Tuning an antibody against the cellobiose-specific IIB component

The target is the cellobiose-specific IIB component of a phosphotransferase system (PTS) from Bacillota, part of the machinery bacteria use to import and phosphorylate sugars. The binder is an antibody Fv, made of a heavy-chain and a light-chain variable domain.

Target sequence, possibly one domain of the full protein: MVRIIVCCSQGMSSSALMQKMRSYITNAGVDAEVKAATTSQIMSAEMDFDIVMLGPQIRFEKKKLQAAFPDKVIEVIPMQSYGRLDGEGVVKFGLRLLEEKKG

Starting antibody: VH: EVQLVESGGGLVQPGGSLRLSCAASGFDIERYYMHWVRQAPGKGLEWVAYIDGYLGRTSYADSVKGRFTISADTSKNTAYLQMNSLRAEDTAVYYCARALDPSAPESGGAVLYTMGYWGQGTLVTVSS VL: DIQMTQSPSSLSASVGDRVTITCRASQSVRNQLAWYQQKPGKAPKLLIYSASYLQSGVPSRFSGSRSGTDFTLTISSLQPEDFATYYCQQLLYNPFTFGQGTKVEIK

In silico complex, binder last:
Amino acid sequence: MVRIIVCCSQGMSSSALMQKMRSYITNAGVDAEVKAATTSQIMSAEMDFDIVMLGPQIRFEKKKLQAAFPDKVIEVIPMQSYGRLDGEGVVKFGLRLLEEKKG
Amino acid sequence: EVQLVESGGGLVQPGGSLRLSCAASGFDIERYYMHWVRQAPGKGLEWVAYIDGYLGRTSYADSVKGRFTISADTSKNTAYLQMNSLRAEDTAVYYCARALDPSAPESGGAVLYTMGYWGQGTLVTVSS
Amino acid sequence: DIQMTQSPSSLSASVGDRVTITCRASQSVRNQLAWYQQKPGKAPKLLIYSASYLQSGVPSRFSGSRSGTDFTLTISSLQPEDFATYYCQQLLYNPFTFGQGTKVEIK
Repeated sequence: MVRIIVCCSQGMSSSALMQKMRSYITNAGVDAEVKAATTSQIMSAEMDFDIVMLGPQIRFEKKKLQAAFPDKVIEVIPMQSYGRLDGEGVVKFGLRLLEEKKG
Repeated sequence: EVQLVESGGGLVQPGGSLRLSCAASGFDIERYYMHWVRQAPGKGLEWVAYIDGYLGRTSYADSVKGRFTISADTSKNTAYLQMNSLRAEDTAVYYCARALDPSAPESGGAVLYTMGYWGQGTLVTVSS
Repeated sequence: DIQMTQSPSSLSASVGDRVTITCRASQSVRNQLAWYQQKPGKAPKLLIYSASYLQSGVPSRFSGSRSGTDFTLTISSLQPEDFATYYCQQLLYNPFTFGQGTKVEIK
């Protein structure tokens, strides 16, 4: 089960994108789950995750999070995917990055 | 305050090359999307390219893809547009623009691309 | 590419008039739309971002609205300094296309 965290500064846009991501996961039978979290919740290390997808508005958090979690995928959602609510594209992007990190 | 000064325009023959510079002051270009927009004489505005100063991600209009390259040098606080294989239809005033601050109020993320601050432009003429 | 169609191409108006300019996107661009003002020989100036948010320093007589794929720029009481060309731009899909412009002239 791949664990994806979506971290955005604005709840309405992140909620809509997450619904699209979850719909794709369910419909395509992808072995993944999506949760929302703040940067503080992620930094507290109380969550299990494989991937953090950052909203474009908080893209500057990438360096800090990657330094704290060097073995995890920390990446900024492409602005076009975020604005279009491309849930399928975001899930595929995250999974591809996770596969690339494994080698 | 925020200032953008374009330079490097001039007369060039078809097939030639030219590099435009956009010297920025009053902000760090690393924090913003930077754009090039052009306007042919007597015509409307045409978006050319952007670069995300932080992530380095770029995008180009189809009309310039493969011929133009946008880049940024954060140590000089300057964006560039390398223009190769120039054509007569590339004749235009070229504007550099900076996106809005990511903290500006809105939802949906458009603020990151929206061109809030513009330079005065530099003229490129492609003519035999 | 998203085509942005402005209407009208030009208009004549008097100081004090209410002016409305429309911009239609060829498909949904959500609220990812900006309006710019340009005077001859000058760079464009941002007026409205995200369809309806007023840029800092822009007079409150300017407003923007959205209905589906139709966007409207309104000047509630036209002033002498408002005679210019106005452009819309969509910012959702590459390339970030502009409308063809609307010239507002003195009647």

Residues are numbered sequentially along each chain, with no antibody numbering scheme. Every structure and every effect on binding described here is computed, not measured.

The site spans two helical stretches of the target and the strand and loops beside them. One stretch presents Arg59, Phe60, Lys62 and Lys63, just after the loop bearing Pro56 and Gln57. The other presents Met79, Gln80, Tyr82, Gly83 and Arg84, following a strand with Glu75 and Val76. At the start, CDR-H1 and CDR-H2 gather around the target's Arg59, which forms a salt bridge with heavy-chain Asp52. CDR-H3 reaches across to the target's Met79, and the light chain meets its Gly83 and Arg84. Each trial mutates the best design so far, the current lead, and is compared with it.

The first trial tests light-chain R30Y, and the predicted effect on binding is unfavorable. Arg30, in CDR-L1, hydrogen bonds to the backbone of the target's Gly83. With tyrosine, the complex cannot be modelled reliably. A flexible arginine may reach that backbone in a way a rigid ring cannot.

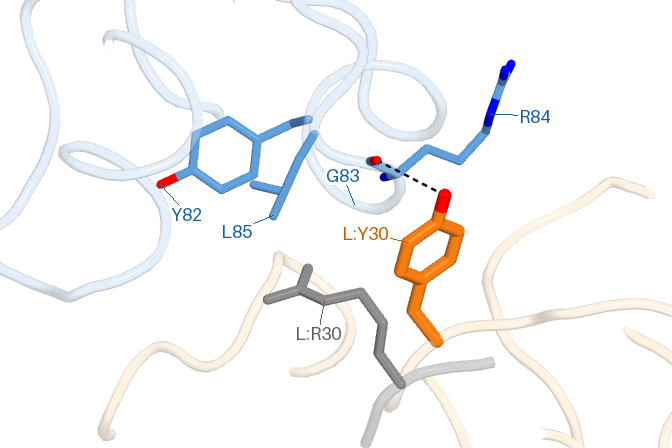
Light-chain R30Y near the target's Gly83, Arg84 and Leu85, with the old side chain gray, the new one orange and target residues blue. Dashes in these pictures mark polar contacts in a single prediction; the text counts only contacts that most of the models share.

When you put heavy-chain Y54V into the binder, predicted affinity holds. Tyr54, in CDR-H2, lies against the target's Arg59, Phe60 and Lys63, and valine keeps Arg59 and Phe60. Heavy-chain Arg31 and Arg57 lose some contacts, and Arg57 comes near the like charge of the target's Lys62, yet the outcome does not reflect these costs. A small hydrophobic side chain apparently suffices here, but with no gain, tyrosine stays.

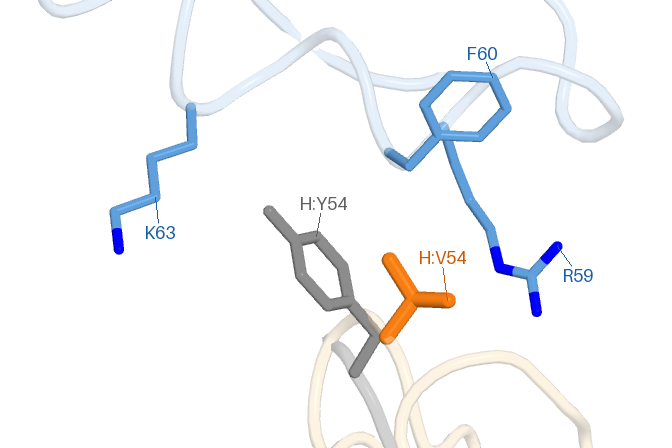
Heavy-chain Y54V beside the target's Arg59, Phe60 and Lys63.

As a variant of the current lead, heavy-chain Y113F is expected to bind about equally well. Tyr113, in CDR-H3, rests on the target's Met79 and hydrogen bonds to its Gln80. Phenylalanine gives up the bond and packs against both residues, suggesting that the hydroxyl is dispensable. The lead is unchanged.

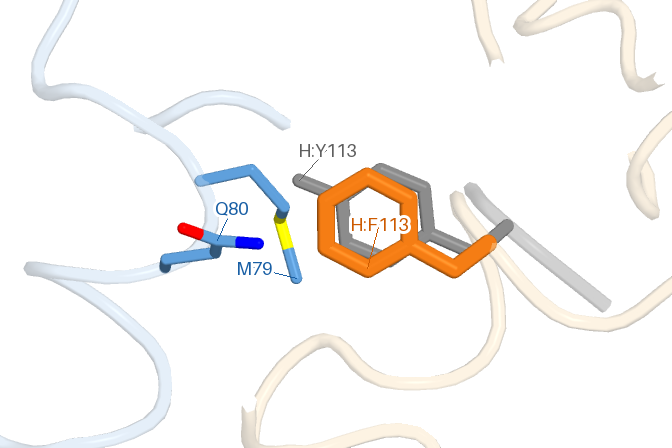
Heavy-chain Y113F with the target's Met79 and Gln80.

Carrying heavy-chain L55D/E106N, the modelled complex appears less stable than the current lead. Leu55, in CDR-H2, sits against the target's Arg59 and Val76, while Glu106, in CDR-H3, only grazes its Gln57. The variant has no dependable pose. Placing a charge against valine is a plausible cost, even with arginine nearby, but the two mutations cannot be separated.

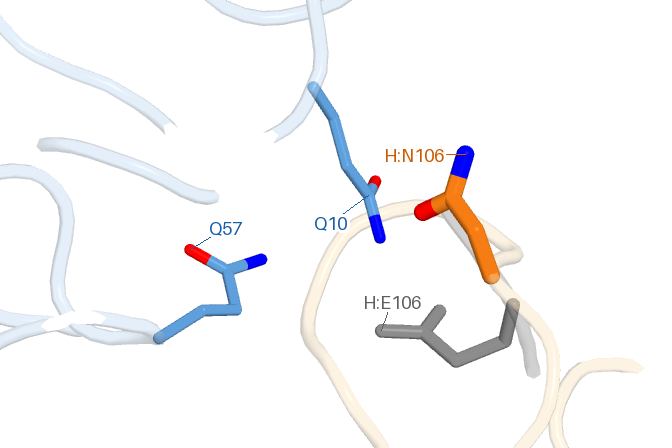
Heavy-chain E106N, laid onto the earlier design's pose, near the target's Gln10 and Gln57.

Against the current lead, heavy-chain Y54W is predicted to make a poorer binder. Tyrosine's packing on the target's Arg59, Phe60 and Lys63 gives way to an uncertain pose. Since valine is tolerated, the likely problem is that tryptophan is too bulky for this spot.

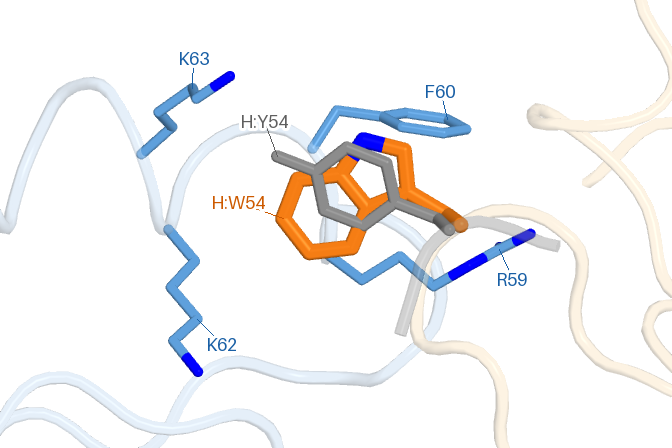
Heavy-chain Y54W among the target's Arg59, Phe60, Lys62 and Lys63.

For heavy-chain G109I, the computed verdict on binding is favorable. Gly109, in CDR-H3, only brushes the target's Gln57 and Met79. Isoleucine settles against its Met79, Tyr82 and Gly83, and the backbone of light-chain Leu92 gains a hydrogen bond to its Gln80. The branched side chain probably covers a hydrophobic patch that glycine leaves open. This becomes the current lead.

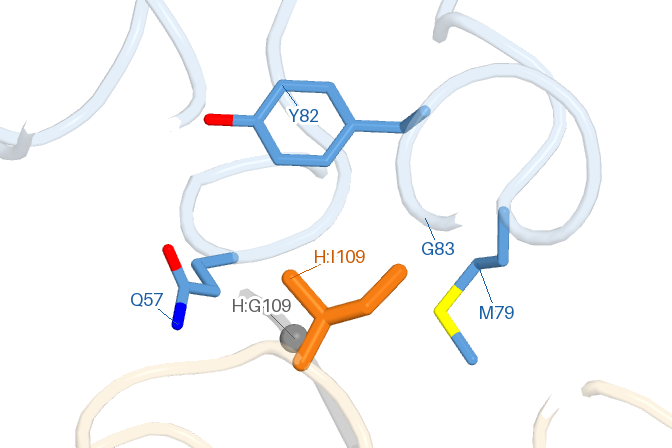
Heavy-chain G109I with the target's Gln57, Met79, Tyr82 and Gly83.

Add heavy-chain Y32F/G108P together with light-chain Q32F, and predicted affinity rises. Light-chain Gln32 has no consistent contact, whereas phenylalanine there lies on the target's Met79 and Gly83. Heavy-chain position 32 skims the target's Arg59 both before and after, and Pro108 loses the backbone hydrogen bond that glycine makes to its Gln57. The target's Gln80 trades light-chain Leu92 for Asn94 as a hydrogen bond partner. The new ring could extend the hydrophobic cover, and proline could stiffen CDR-H3, but no mutation is tested alone. All three are carried forward.

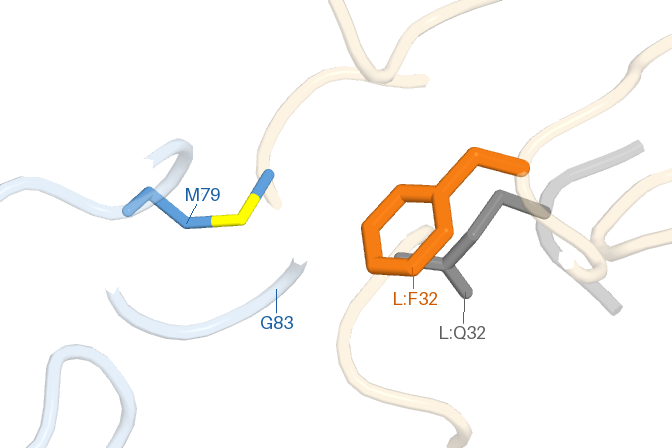
Light-chain Q32F beside the target's Met79 and Gly83.

The variant with heavy-chain P102N/Y113S and light-chain L92S is predicted to be a weaker binder. Ser113 still reaches the target's Met79 but not its Gln80. Leu92, in CDR-L3, packs against the target's Gly83 and Arg84, whereas serine makes only glancing contact with Gln80 and Arg84. Asn102 just reaches the target's Gln57, where proline has no lasting contact. Other aromatic side chains close in on Met79 as light-chain Phe32 leaves it. Swapping large side chains for serine probably costs too much packing, though the blame cannot be divided.

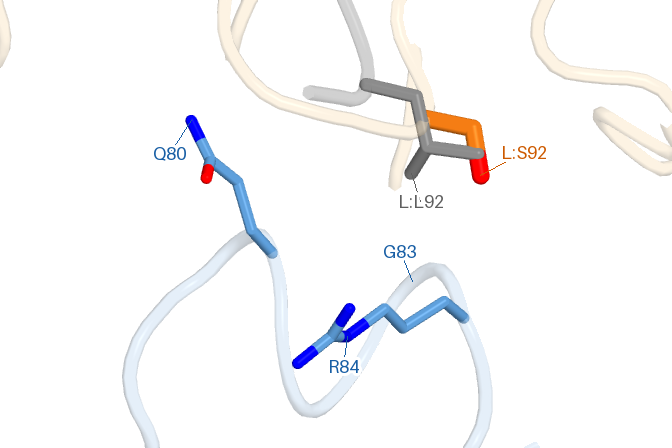
Light-chain L92S near the target's Gln80, Gly83 and Arg84.

With heavy-chain Y33K/I109Y and light-chain Y93T, the computed complex looks far less stable. In the lead, Tyr33 leans on the target's Arg59, Tyr93 on its Arg84, and Ile109 on its Pro56, Gln57, Met79 and Tyr82. The variant cannot be placed with confidence. Lysine might repel Arg59, tyrosine might overfill isoleucine's space, and threonine offers Arg84 less surface. Any of these could contribute.

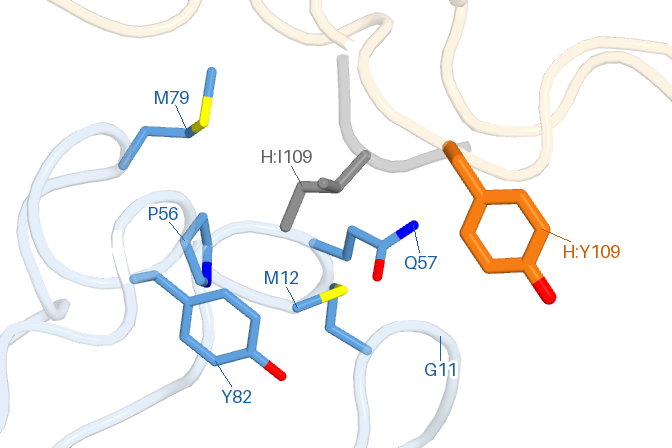
Heavy-chain I109Y, laid onto the earlier design's pose, among target residues including Pro56, Gln57, Met79 and Tyr82.

Heavy-chain Y54D/P102G with light-chain N94S is predicted to leave a much poorer binder. In this lead, Tyr54 supplements its packing with a hydrogen bond to the backbone of the target's Phe60, Asn94 bonds to its Gln80, and Pro102 has no regular partner. No reliable pose emerges for the variant. Aspartate might seem suited to such a positive neighborhood, but it lacks the hydrophobic surface that tyrosine and valine share. A looser CDR-H3 or the shorter serine could also be responsible.

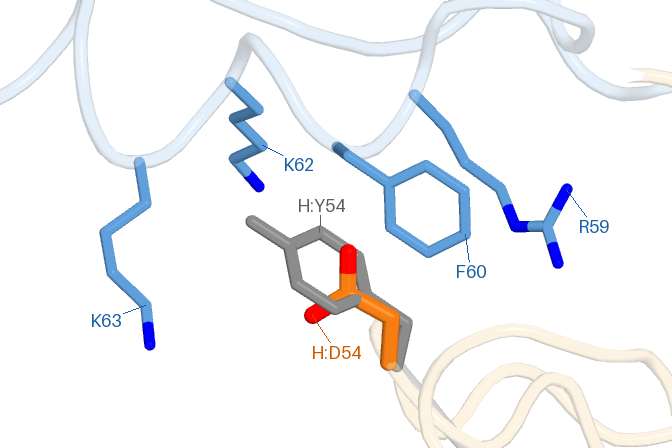
Heavy-chain Y54D near the target's Arg59, Phe60, Lys62 and Lys63.

The prediction for light-chain L91S is neutral. Leu91, in CDR-L3, hardly reaches the target's Met79, and serine makes no sustained contact. Met79 loses heavy-chain Ile109 and light-chain Phe32, but gains packing from heavy-chain Tyr33 and a backbone hydrogen bond from heavy-chain Tyr113. These shifts may cancel, and leucine stays.

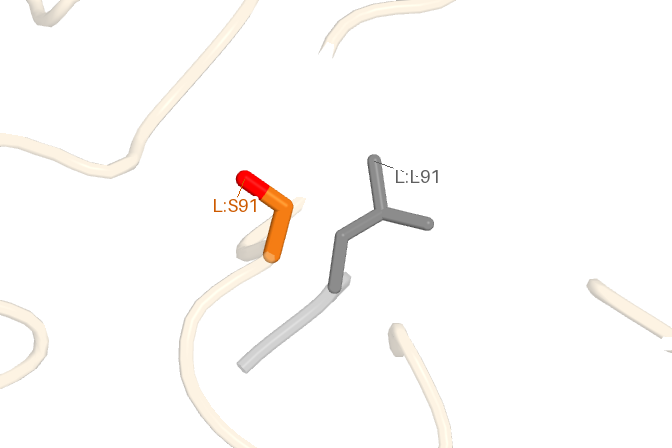
Light-chain L91S, with no target residue close enough to be drawn.

Put heavy-chain L55W into the binder, and expected affinity falls sharply. Leucine fits against the target's Arg59 and Val76, while tryptophan leaves the pose unresolved. As this mutation is made alone, it suggests that hydrophobicity is not enough at position 55: size and shape matter too.

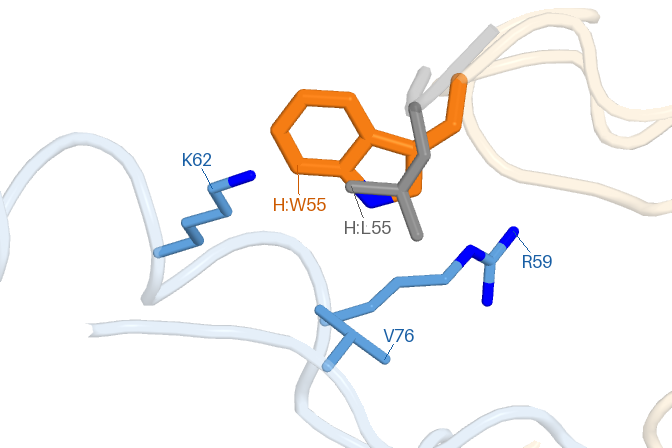
Heavy-chain L55W beside the target's Arg59, Lys62 and Val76.

As a variant of the current lead, heavy-chain Y113L is a stronger binder in the prediction. Tyrosine packs on the target's Met79 and Gln80, and leucine on Met79 alone, so the contacts do not explain the gain. With phenylalanine neutral and serine part of a weaker variant, one reading is that a medium-sized aliphatic side chain suits the methionine best. Leu113 joins the lead.

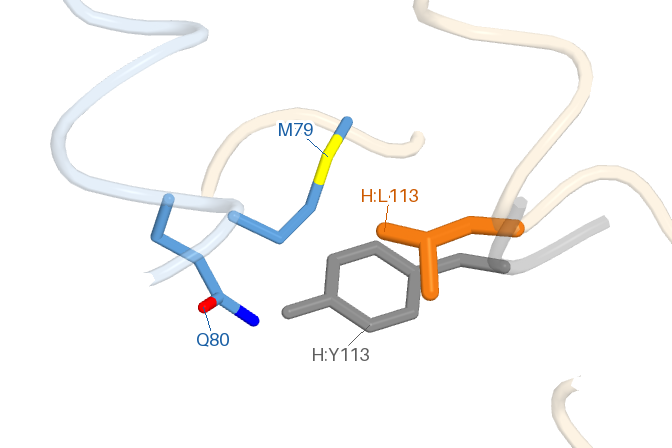
Heavy-chain Y113L with the target's Met79 and Gln80.

Carrying light-chain L91S, now on the Leu113 background, the modelled complex appears as stable as the current lead. Neither leucine nor serine holds a contact with the target, and a lost backbone hydrogen bond from heavy-chain Ser107 to the target's Gln57 has no evident cost. This side chain seems to matter little, and leucine is again retained.

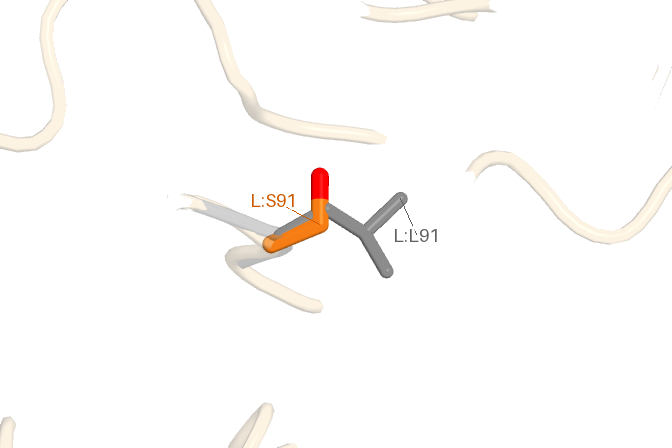
Light-chain L91S in the Leu113 background, with no target residue near enough to show.

Against the current lead, heavy-chain Y33R/L55P is predicted to give a far poorer binder. Tyr33's packing on the target's Arg59 is replaced by a hydrogen bond from arginine to its Gln80. Pro55 only skims the target's Glu75 and Val76, losing leucine's hold on Arg59 and Val76. The salt bridge from heavy-chain Asp52 to Arg59 also disappears. Dismantling the contacts around Arg59 is the likely cause, and new packing on the target's Lys62 and Pro78 does not compensate. Neither mutation can be singled out.

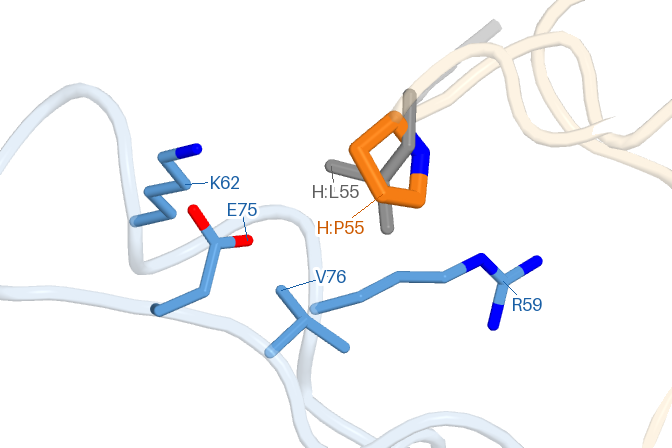
Heavy-chain L55P near the target's Arg59, Lys62, Glu75 and Val76.

For heavy-chain R57W with light-chain F96L, the predicted effect on binding is favorable. Arg57, in CDR-H2, forms a salt bridge with the target's Glu75 and both packs against and hydrogen bonds to its Val76. Tryptophan surrenders the polar contacts and lies across Val76 and Pro78. Leu96, in CDR-L3, largely withdraws from the target's Gln80, which gains packing from heavy-chain Leu113 and a hydrogen bond from the backbone of light-chain Leu91. A broad ring on valine and proline may be worth more than an exposed salt bridge, though the smaller Leu96 could also help by making room. Both are kept.

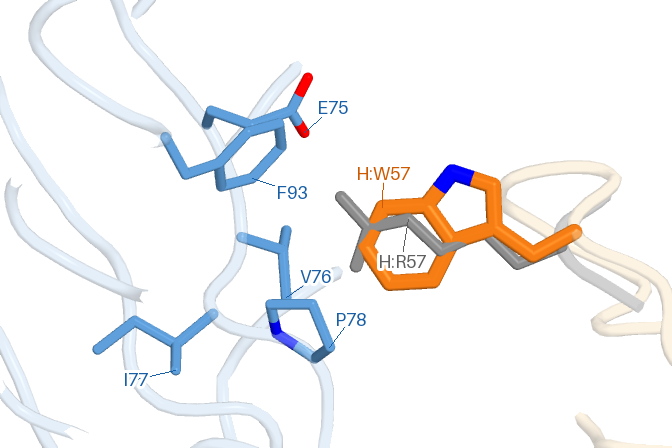
Heavy-chain R57W with target residues including Glu75, Val76 and Pro78.

That design is the best overall. It carries heavy-chain Y32F/R57W/G108P/G109I/Y113L and light-chain Q32F/F96L, and is predicted to bind far better than the start, with a confidently modelled interface.

Final antibody: VH: EVQLVESGGGLVQPGGSLRLSCAASGFDIERFYMHWVRQAPGKGLEWVAYIDGYLGWTSYADSVKGRFTISADTSKNTAYLQMNSLRAEDTAVYYCARALDPSAPESPIAVLLTMGYWGQGTLVTVSS VL: DIQMTQSPSSLSASVGDRVTITCRASQSVRNFLAWYQQKPGKAPKLLIYSASYLQSGVPSRFSGSRSGTDFTLTISSLQPEDFATYYCQQLLYNPLTFGQGTKVEIK

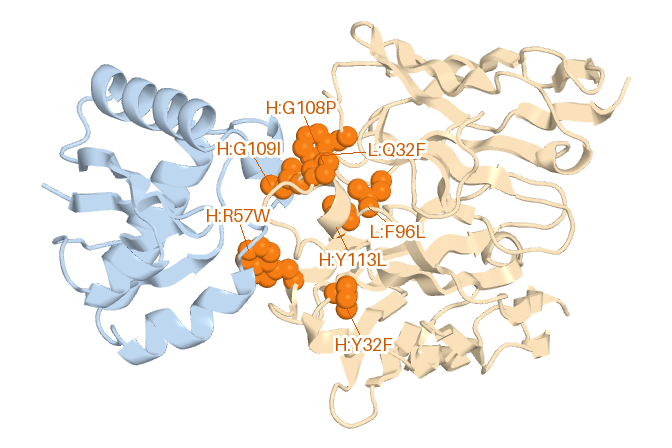
The whole final complex, with the target pale blue, the binder pale orange and the side chains that differ from the start as orange spheres.

The predictions favor hydrophobic cover around the target's Met79. Heavy-chain Ile109 and Leu113 have the clearest support, as each helps when introduced alone, and heavy-chain Leu112 and light-chain Phe32 also pack there. Heavy-chain Trp57 covers the target's Val76 and Pro78, although its benefit, like that of Phe32, is seen only in combination.

Around the target's Arg59 and Phe60, the favored designs keep the heavy-chain Asp52 salt bridge, Arg31, Tyr33, tyrosine or valine at 54, and leucine at 55. On the light chain, they keep Arg30 for the backbone of the target's Gly83, Leu92 and Tyr93 against its Arg84, and Asn94 for its Gln80, while position 91 tolerates serine. The predictions argue against tryptophan at heavy-chain 54 or 55 and tyrosine at light-chain 30. More tentatively, since these come only in combinations, they discourage aspartate at heavy-chain 54 or 55, proline at 55, a positive charge at 33, and shrinking the side chains that pack against the target's Arg84.